The target is uL24, a protein of the large ribosomal subunit of Escherichia coli.

Target sequence: AAKIRRDDEVIVLTGKDKGKRGKVKNVLSSGKVIVEGINLVKKHQKPVPALNQPGGIVEKEAAIQVSNVAIFNAATGKADRVGFRFEDGKKVRFFKSNSETIK

Starting binder: GGPVYNEEVAKAVFGDNLDDIIEDIVNKTRRKIRRAKKKGKKISFDKAFDEVFEDIEDQLRDWGPNATEEQWERFKKAFRKFARKLVRKKLQ

In silico complex, binder last:
């Protein structure tokens, strides 16, 4: 079961964005994640009028290794680890530091 | 008639992440086919691909934040067709 999922808030553990937090946009089977506001790379973006997307220089997130992030526990204000347990016959994730279920 | 959706458009939407997104679909599709084969079952490429694409498509929405739902659905349909072709080639 995946420890990090889309929409989790994570904190970056290493590299240029160390200490920054962001919401997971994508989880890739290659062992990478794309995190909002993290590993931003400048790109010349071609217009896509059909999607209301203007052209120009923009910043877009590039993928990072999932090992470079940890789940963020808002209740404790700290990076945390993910555990698994059963609730009502269903496998759920929980924050190891305070045993709260991760929804 | 409508806008042409192709590899260039996909690159404009996903940027450098396009390759990672395609590879994710490749890996998941391969895995689904392999798991069925281990169970003595056969799943077509198209069925495996469609199931994988349906599982991930909600993740893609955030890449077109300015698009209406109608615009996004048109793009998503075109991207599915493009991705199917590319993923099939990579699995050969």
């Amino acid at each position: 079961a995946a420890k990090i999922r889309r929409d989790d808030e994570v904190i970056v553990l290493t590299g240029k964005d160390k200490g920054k937090r962001g919401k997971v946009k994508n989880v890739l089977s290659s062992g990478k994640v794309i995190v909002e506001g993290i590993n931003l790379v400048k790109k010349h973006q071609k217009p896509v009028p059909a999607l209301n997307q203007p052209g120009g220089i923009v910043e877009k997130e590039a993928a990072i290794q999932v090992s470079n992030v940890a789940i963020f526990n808002a209740a404790t204000g700290k990076a945390d680890r993910v555990g698994f347990r059963f609730e009502d016959g269903k496998k759920v994730r929980f924050f190891k530091s305070n045993s709260e279920t991760i929804k | 008639g409508g806008p042409v959706y192709n590899e260039e458009v996909a690159k404009a939407v996903f940027g450098d992440n396009l390759d990672d997104i395609i590879e994710d679909i490749v890996n998941k599709t391969r895995r689904k086919i392999r798991r069925a084969k281990k169970k003595g079952k056969k799943i077509s490429f198209d069925k495996a691909f469609d199931e994988v694409f349906e599982d991930i498509e909600d993740q893609l929405r955030d890449w077109g934040p300015n698009a209406t739902e109608e615009q996004w659905e048109r793009f998503k349909k075109a991207f599915r067709k493009f991705a199917r072709k590319l993923v099939r080639k990579k699995l050969q």

The site combines a surface of strands, including the target's N26, L28, I34 and K60, with loops that carry R6, S29 and the stretch from A50 to Q53. The binder is a 92-residue miniprotein with four helices. Every structure and outcome here comes from computation, and none from measurement.

Each trial adds mutations to the incumbent, the best design so far, and is judged against it. Mutated residues always belong to the binder.

## Trial 1: D16P and W63F

Loop residue D16 forms a salt bridge with the target's K43, while W63 in helix 3 hydrogen-bonds to target N26 and rests on I34. The pair is predicted to strengthen binding, and the variant becomes the incumbent.

P16 trades the salt bridge for packing against target V41, K60 and A62, whereas F63 only grazes the target. Proline may help by stiffening the loop and offering a compact nonpolar ring, though neither mutation is tested alone.

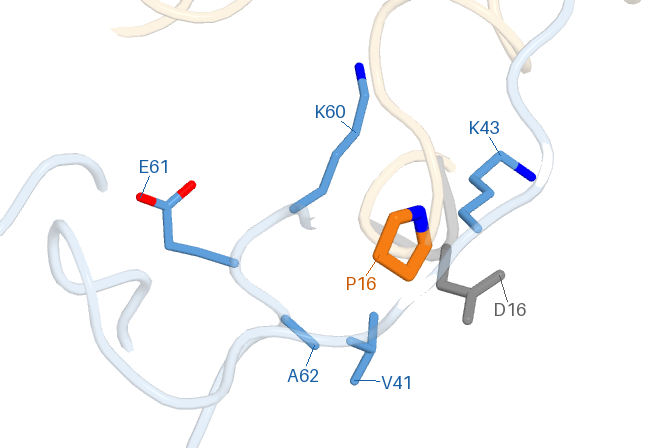
D16P, with the old side chain in gray, the new one in orange, and target residues including V41, K43, K60 and A62 in blue. These views use one predicted model apiece and draw its polar contacts as dashes; the text goes by what most predictions agree on, which may be fewer bonds.

## Trial 2: F14S, D20E and Q59E

F14 in helix 1 brushes the target's K60. D20 in helix 2 pairs with target K32 and lies against L28, and Q59 in helix 3 contacts target R6 and N26. Predicted binding weakens, so the incumbent stays.

E20 keeps its salt bridge and E59 gains one with target R6, but the backbone of binder A12 and V13 loses its hydrogen bonds to the target. Removing the large F14 ring may unsettle helix 1, at a cost the new charge pair cannot repay.

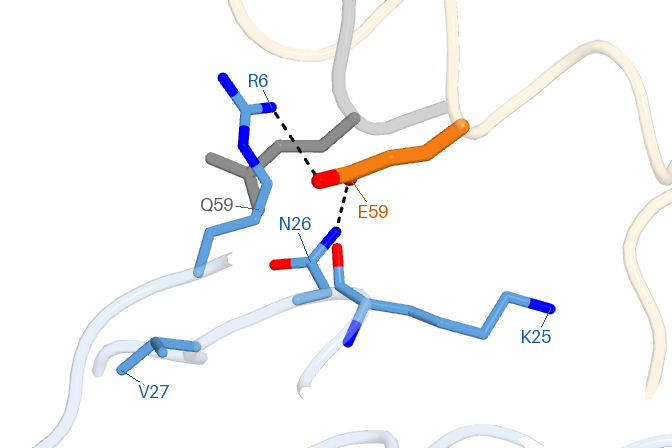
Q59E beside target R6, K25, N26 and V27.

## Trial 3: N17V and Q59N

Loop residue N17 sits on the target's I34 and hydrogen-bonds to the backbone of E61 and A63. Q59 lies on target R6 and hydrogen-bonds to N26. These mutations are predicted to strengthen binding and are carried forward.

V17 packs against target I34 and A62, a nonpolar patch that plausibly suits valine better than an amide. N59 hydrogen-bonds to target R6 and reaches N26 through its backbone.

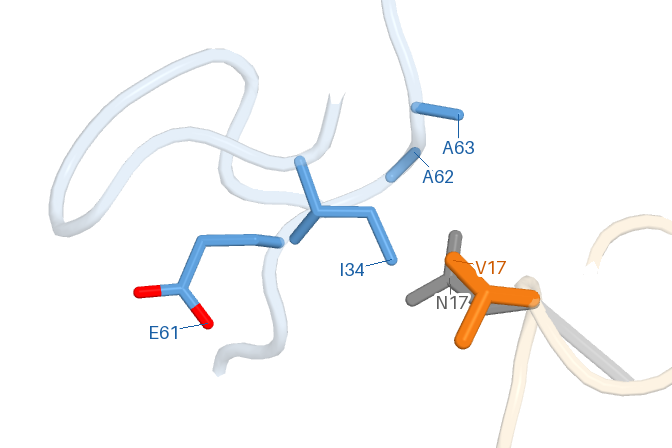
N17V among target I34, E61, A62 and A63.

## Trial 4: F14W, P16H and F75I

F14 has no lasting target contact, P16 covers target V41, K60 and A62, and F75 in helix 4 leans on target L51. Binding is predicted to weaken sharply, and the variant is dropped.

It has no reliable modelled position on the target, so new contacts cannot be read. Crowding at 14 and 16 or poorer cover of target L51 could be responsible.

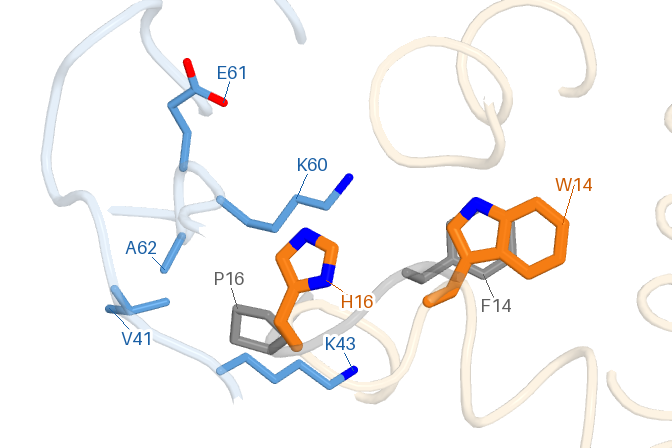
P16H and F14W, with target V41, K43, K60 and A62.

## Trial 5: E23R, Q71R and F75L

E23 in helix 2 skims the target's S29 and S30. In helix 4, Q71 contacts target A50 and hydrogen-bonds to N52, while F75 meets L51. The prediction is much weaker binding, leaving the incumbent in place.

Again the placement is uncertain. Added positive charge may be unwelcome on this lysine-rich target. This trial also shares the loss of F75 with the previous one, hinting that its aromatic ring matters.

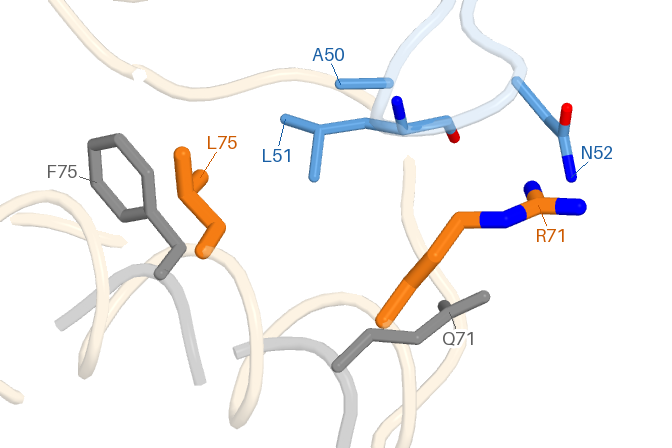
Q71R and F75L near target A50, L51 and N52.

## Trial 6: E54D and L86A

Neither E54 in helix 3 nor L86 in helix 4 regularly touches the target. Predicted binding is essentially unchanged, and the incumbent is kept. The shorter replacements also stay clear of the interface, which probably explains the tolerance.

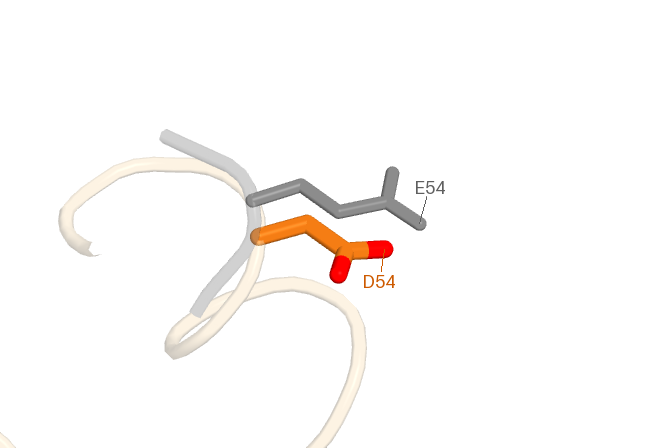
E54D, with no target residue close enough to draw.

## Trial 7: P16I and N27Q

P16 nestles against target V41, K60 and A62, and N27 in helix 2 hydrogen-bonds to target S29. The combination is predicted to weaken binding and is set aside.

I16 retains only target A62, and the longer Q27 touches S29 without a hydrogen bond. Each mutation roughly preserves polarity, so shape and reach are the likelier problems.

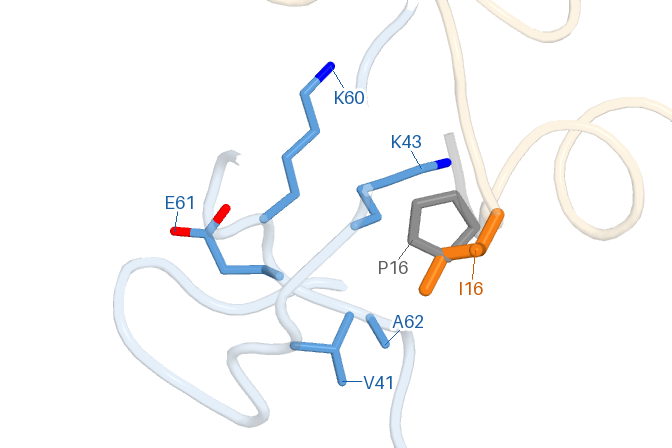
P16I beside target V41, K60 and A62.

## Trial 8: V26A and N59Q

Binder V26 in helix 2 stays off the interface, while N59 hydrogen-bonds to target R6 and, through its backbone, to N26. Predicted binding holds about level, so the incumbent remains.

Q59 loses the hydrogen bond to target R6 but keeps the other contacts. Either amide seems acceptable, which suggests that V17 supplies much of the gain in trial 3.

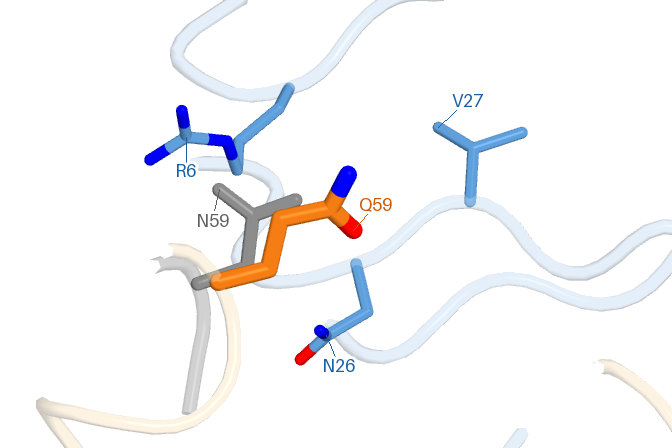
N59Q with target R6, N26 and V27.

## Trial 9: E57G, L60F and E70K

E57 and L60 in helix 3 and E70 in helix 4 all lack consistent target contacts. Together the mutations are predicted to strengthen binding, giving a new incumbent.

Only F60 reaches the target, brushing N26. Elsewhere, binder V17 gains packing on target A63, F63 meets target K25, and the backbone of binder K11 hydrogen-bonds to target K43. The benefit may be indirect, through a small change in how the helices sit.

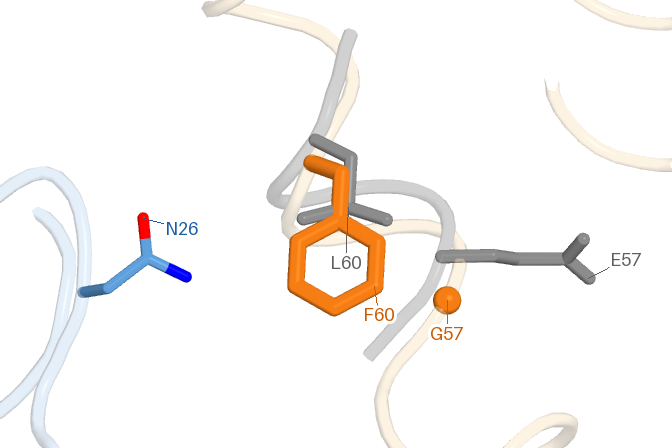
L60F and E57G, with target N26.

## Trial 10: K11N and D62Q

K11 in helix 1 uses its backbone to bond to target K43, and D62 in helix 3 lightly touches target K25. A large weakening of binding is predicted, and both mutations are discarded.

N11 preserves the backbone bond. Q62 settles on target K25, while F63 loses that contact and binder A12 loses its hydrogen bond to target K60. Q62 may displace its neighbor, although the cause is not isolated.

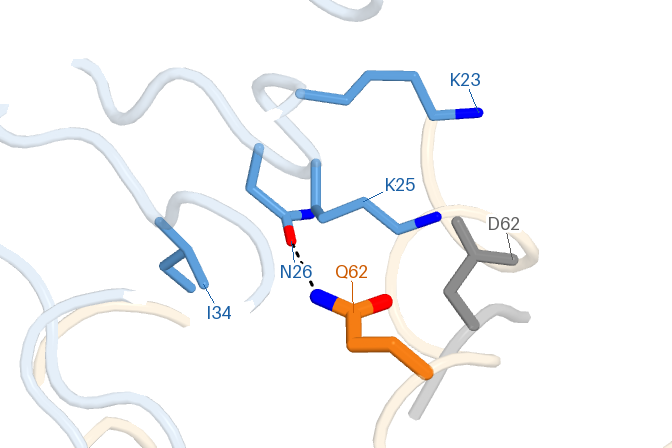
D62Q near target K23, K25, N26 and I34.

## Trial 11: K32R and F49Y

Binder K32 in helix 2 and F49 in helix 3 make no sustained contact with the target. These conservative mutations are predicted to strengthen binding and join the incumbent. Neither new side chain engages the target, so the contacts do not explain the gain.

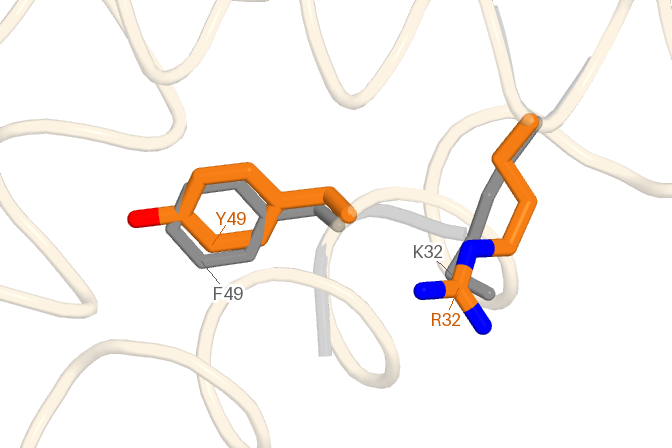
K32R and F49Y, with no target residue near enough to show.

## Trial 12: D55E and D62P

D55 in helix 3 is off the interface. In the current incumbent, D62 forms a salt bridge with target K23 but also lies near the like-charged target D7. Predicted binding weakens greatly, and the incumbent stands.

P62 now grazes target Q53, and binder V13 meets target V48 and L51. Binder A12, V17 and Q71 lose packing on target Q45, A63 and L51, respectively. Such scattered changes suggest a shifted binder, without revealing which mutation moves it.

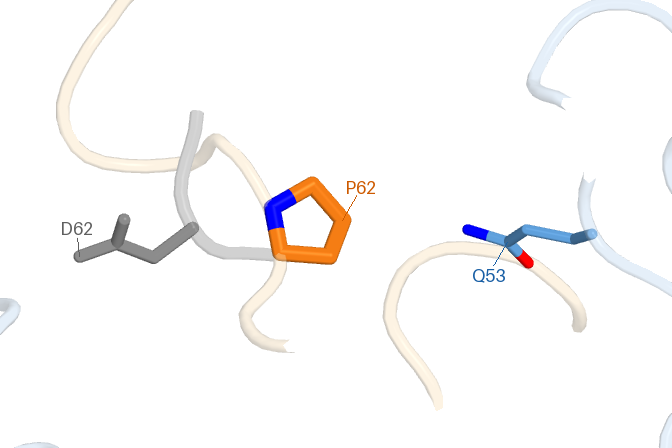
D62P near target Q53, with the old binder laid onto the new pose.

## Trial 13: A12R, V17W and A67E

A12 touches target Q45 and bonds through its backbone to Q53 and K60. V17 covers target I34, A62 and A63, and loop residue A67 meets target L51 through packing and a backbone-to-backbone hydrogen bond. The set is predicted to weaken binding severely and is rejected.

No dependable arrangement of the complex emerges. Each mutation enlarges a small residue lying close against the target, making crowding a reasonable explanation.

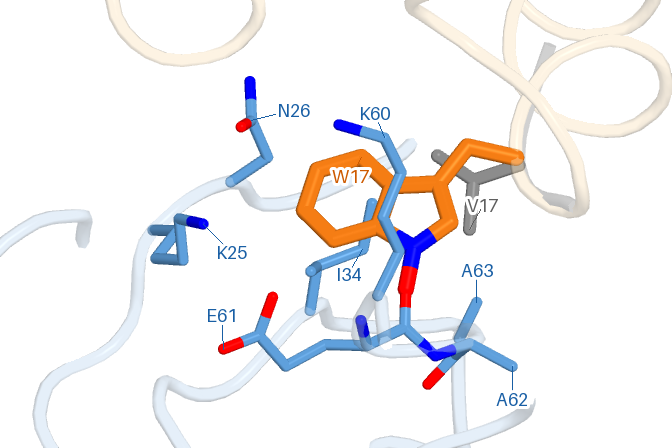
V17W with target residues including I34, A62 and A63.

## Trial 14: D24I and N59Y

D24 in helix 2 rests on target L28 and hydrogen-bonds to the side chain and backbone of S29. N59 bonds to target R6. Far weaker binding is predicted, so the incumbent is retained.

The binder cannot be placed with confidence. Isoleucine has no side-chain group to hydrogen-bond with target S29, and tyrosine may be too bulky beside R6.

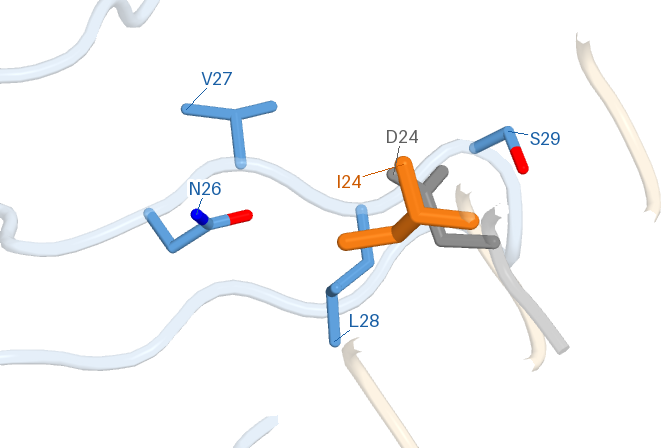
D24I near target L28 and S29, with the variant laid onto the earlier design's pose.

## Trial 15: L18Y, N59Q and F60Y

L18 in helix 2 has no regular target partner, N59 contacts target R6, and F60 skims target N26. Binding is predicted to weaken substantially, and nothing is carried forward.

Q59 still touches target R6 and hydrogen-bonds to N26. Despite a new salt bridge from D62 to target R6, binder A12 loses target Q45 and K60, and V17 loses A63. Since N59Q is tolerated in trial 8, suspicion falls on the tyrosines, which may disturb the binder's internal packing.

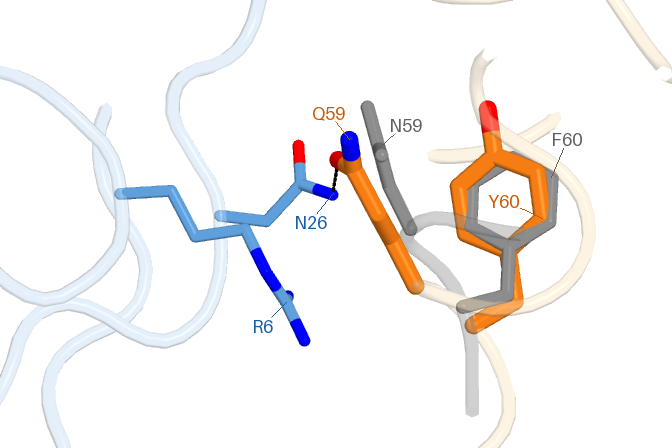
N59Q and F60Y beside target R6 and N26.

## Trial 16: D20N, F60N and F63K

D20 pairs with target K32 and touches L28, F60 brushes target N26, and F63 lies across target K25 and I34. Predicted binding becomes much weaker, and the incumbent is unchanged.

N20 keeps target L28 but, being neutral, forfeits the salt bridge. N60 gains a hydrogen bond to target N26, while K63 leaves the interface. The lost charge pair and aromatic packing probably outweigh that bond.

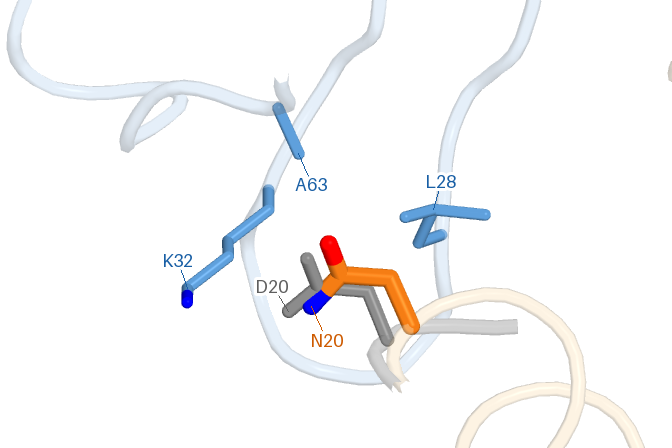
D20N with target L28, K32 and A63.

## Trial 17: P16F, D24H and N27Q

P16 contacts target V41, K60 and A62. D24 touches target L28, and both D24 and N27 hydrogen-bond to target S29. The mutations are predicted to weaken binding markedly and are not kept.

F16 holds target V41 and reaches K43, but leaves K60 and A62. H24 preserves hydrogen bonding to target S29, whereas Q27 again does not. Binder A12 also loses target Q45 and K60, suggesting that bulk at 16 may dislodge the nearby helix.

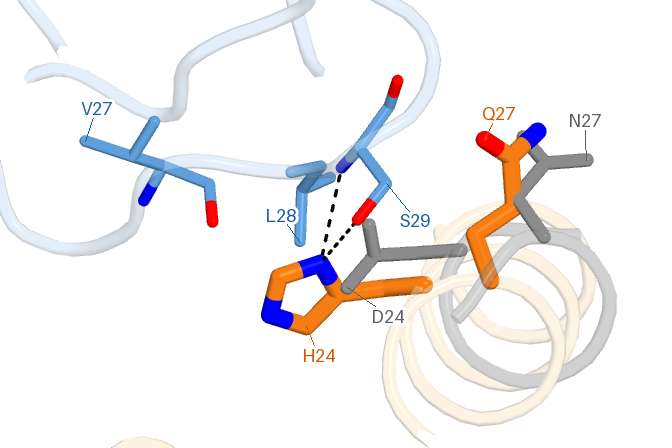
D24H and N27Q near target V27, L28 and S29.

## Trial 18: N27D, D62P and G64A

N27 hydrogen-bonds to target S29, D62 sits between target K23 and D7, and loop residue G64 has no persistent contact. This set is predicted to strengthen binding and becomes the incumbent.

D27 keeps the hydrogen bond with the same reach as asparagine, and its charge may suit the basic target. P62 just brushes target K25, and A64 stays clear. D62P also appears in trial 12 with the opposite outcome, so its accompanying mutations evidently matter.

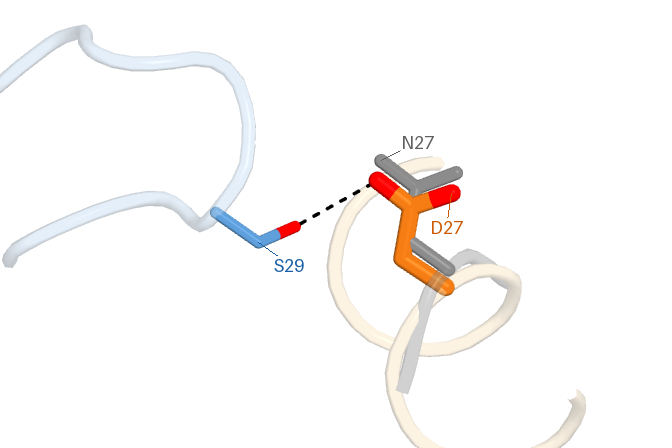
N27D beside target S29.

## Trial 19: V13L, K28F and F63Y

V13 in helix 1 lightly touches target L51, Q53 and K60, and K28 in helix 2 grazes target V27 and S29. F63 packs against target K25, N26 and I34. The prediction is a steep weakening of binding, and the incumbent stays.

The complex has no trustworthy modelled geometry. All the replacements add bulk at the interface, which may leave too little room.

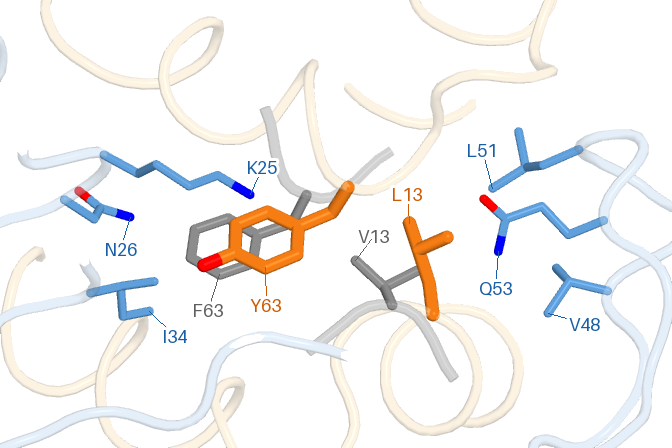
F63Y and V13L with target K25, N26, I34, V48, L51 and Q53.

## What this target wants

The best design overall comes from trial 18 and carries D16P, N17V, N27D, K32R, F49Y, E57G, Q59N, L60F, D62P, F63 in place of W63, G64A and E70K. Its interface is modelled with confidence, and it is predicted to bind far more strongly than the start.

Final binder: GGPVYNEEVAKAVFGPVLDDIIEDIVDKTRRRIRRAKKKGKKISFDKAYDEVFEDIGDNFRPFAPNATEKQWERFKKAFRKFARKLVRKKLQ

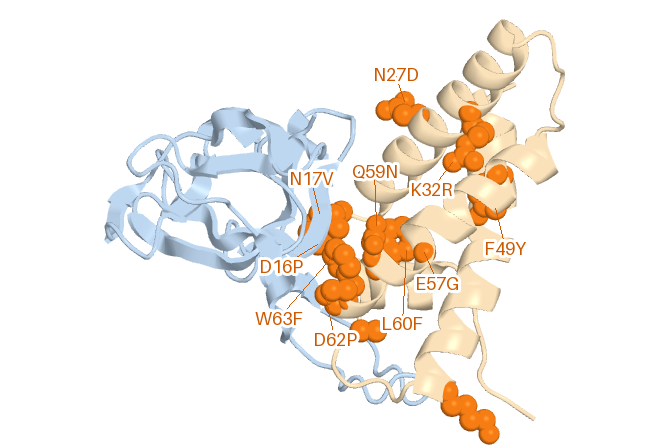
The final complex, with the target pale blue, the binder pale orange, and side chains that differ from the start as orange spheres.

The predictions favor compact nonpolar residues in the binder's loop after helix 1: proline at 16 against target V41, K60 and A62, and valine at 17 against target I34, A62 and A63. Alanines at binder 12 and 67 appear to let the backbone approach closely enough to hydrogen-bond. Phenylalanine is favored at 63, over target K25, N26 and I34, and at 75, against target L51.

The favored polar contacts mostly use short side chains: binder D20 with target K32, D24 and D27 with target S29, and an amide at 59 beside target R6. Binder N66 and Q71 hold the target's loop around N52.

Because mutations come in groups, these preferences remain inferences. The predictions argue against enlarging binder positions 12, 16 and 17, lengthening 27, removing the acid at 20 or the phenylalanines at 63 and 75, and gaining a salt bridge at the expense of the backbone hydrogen bonds around A12.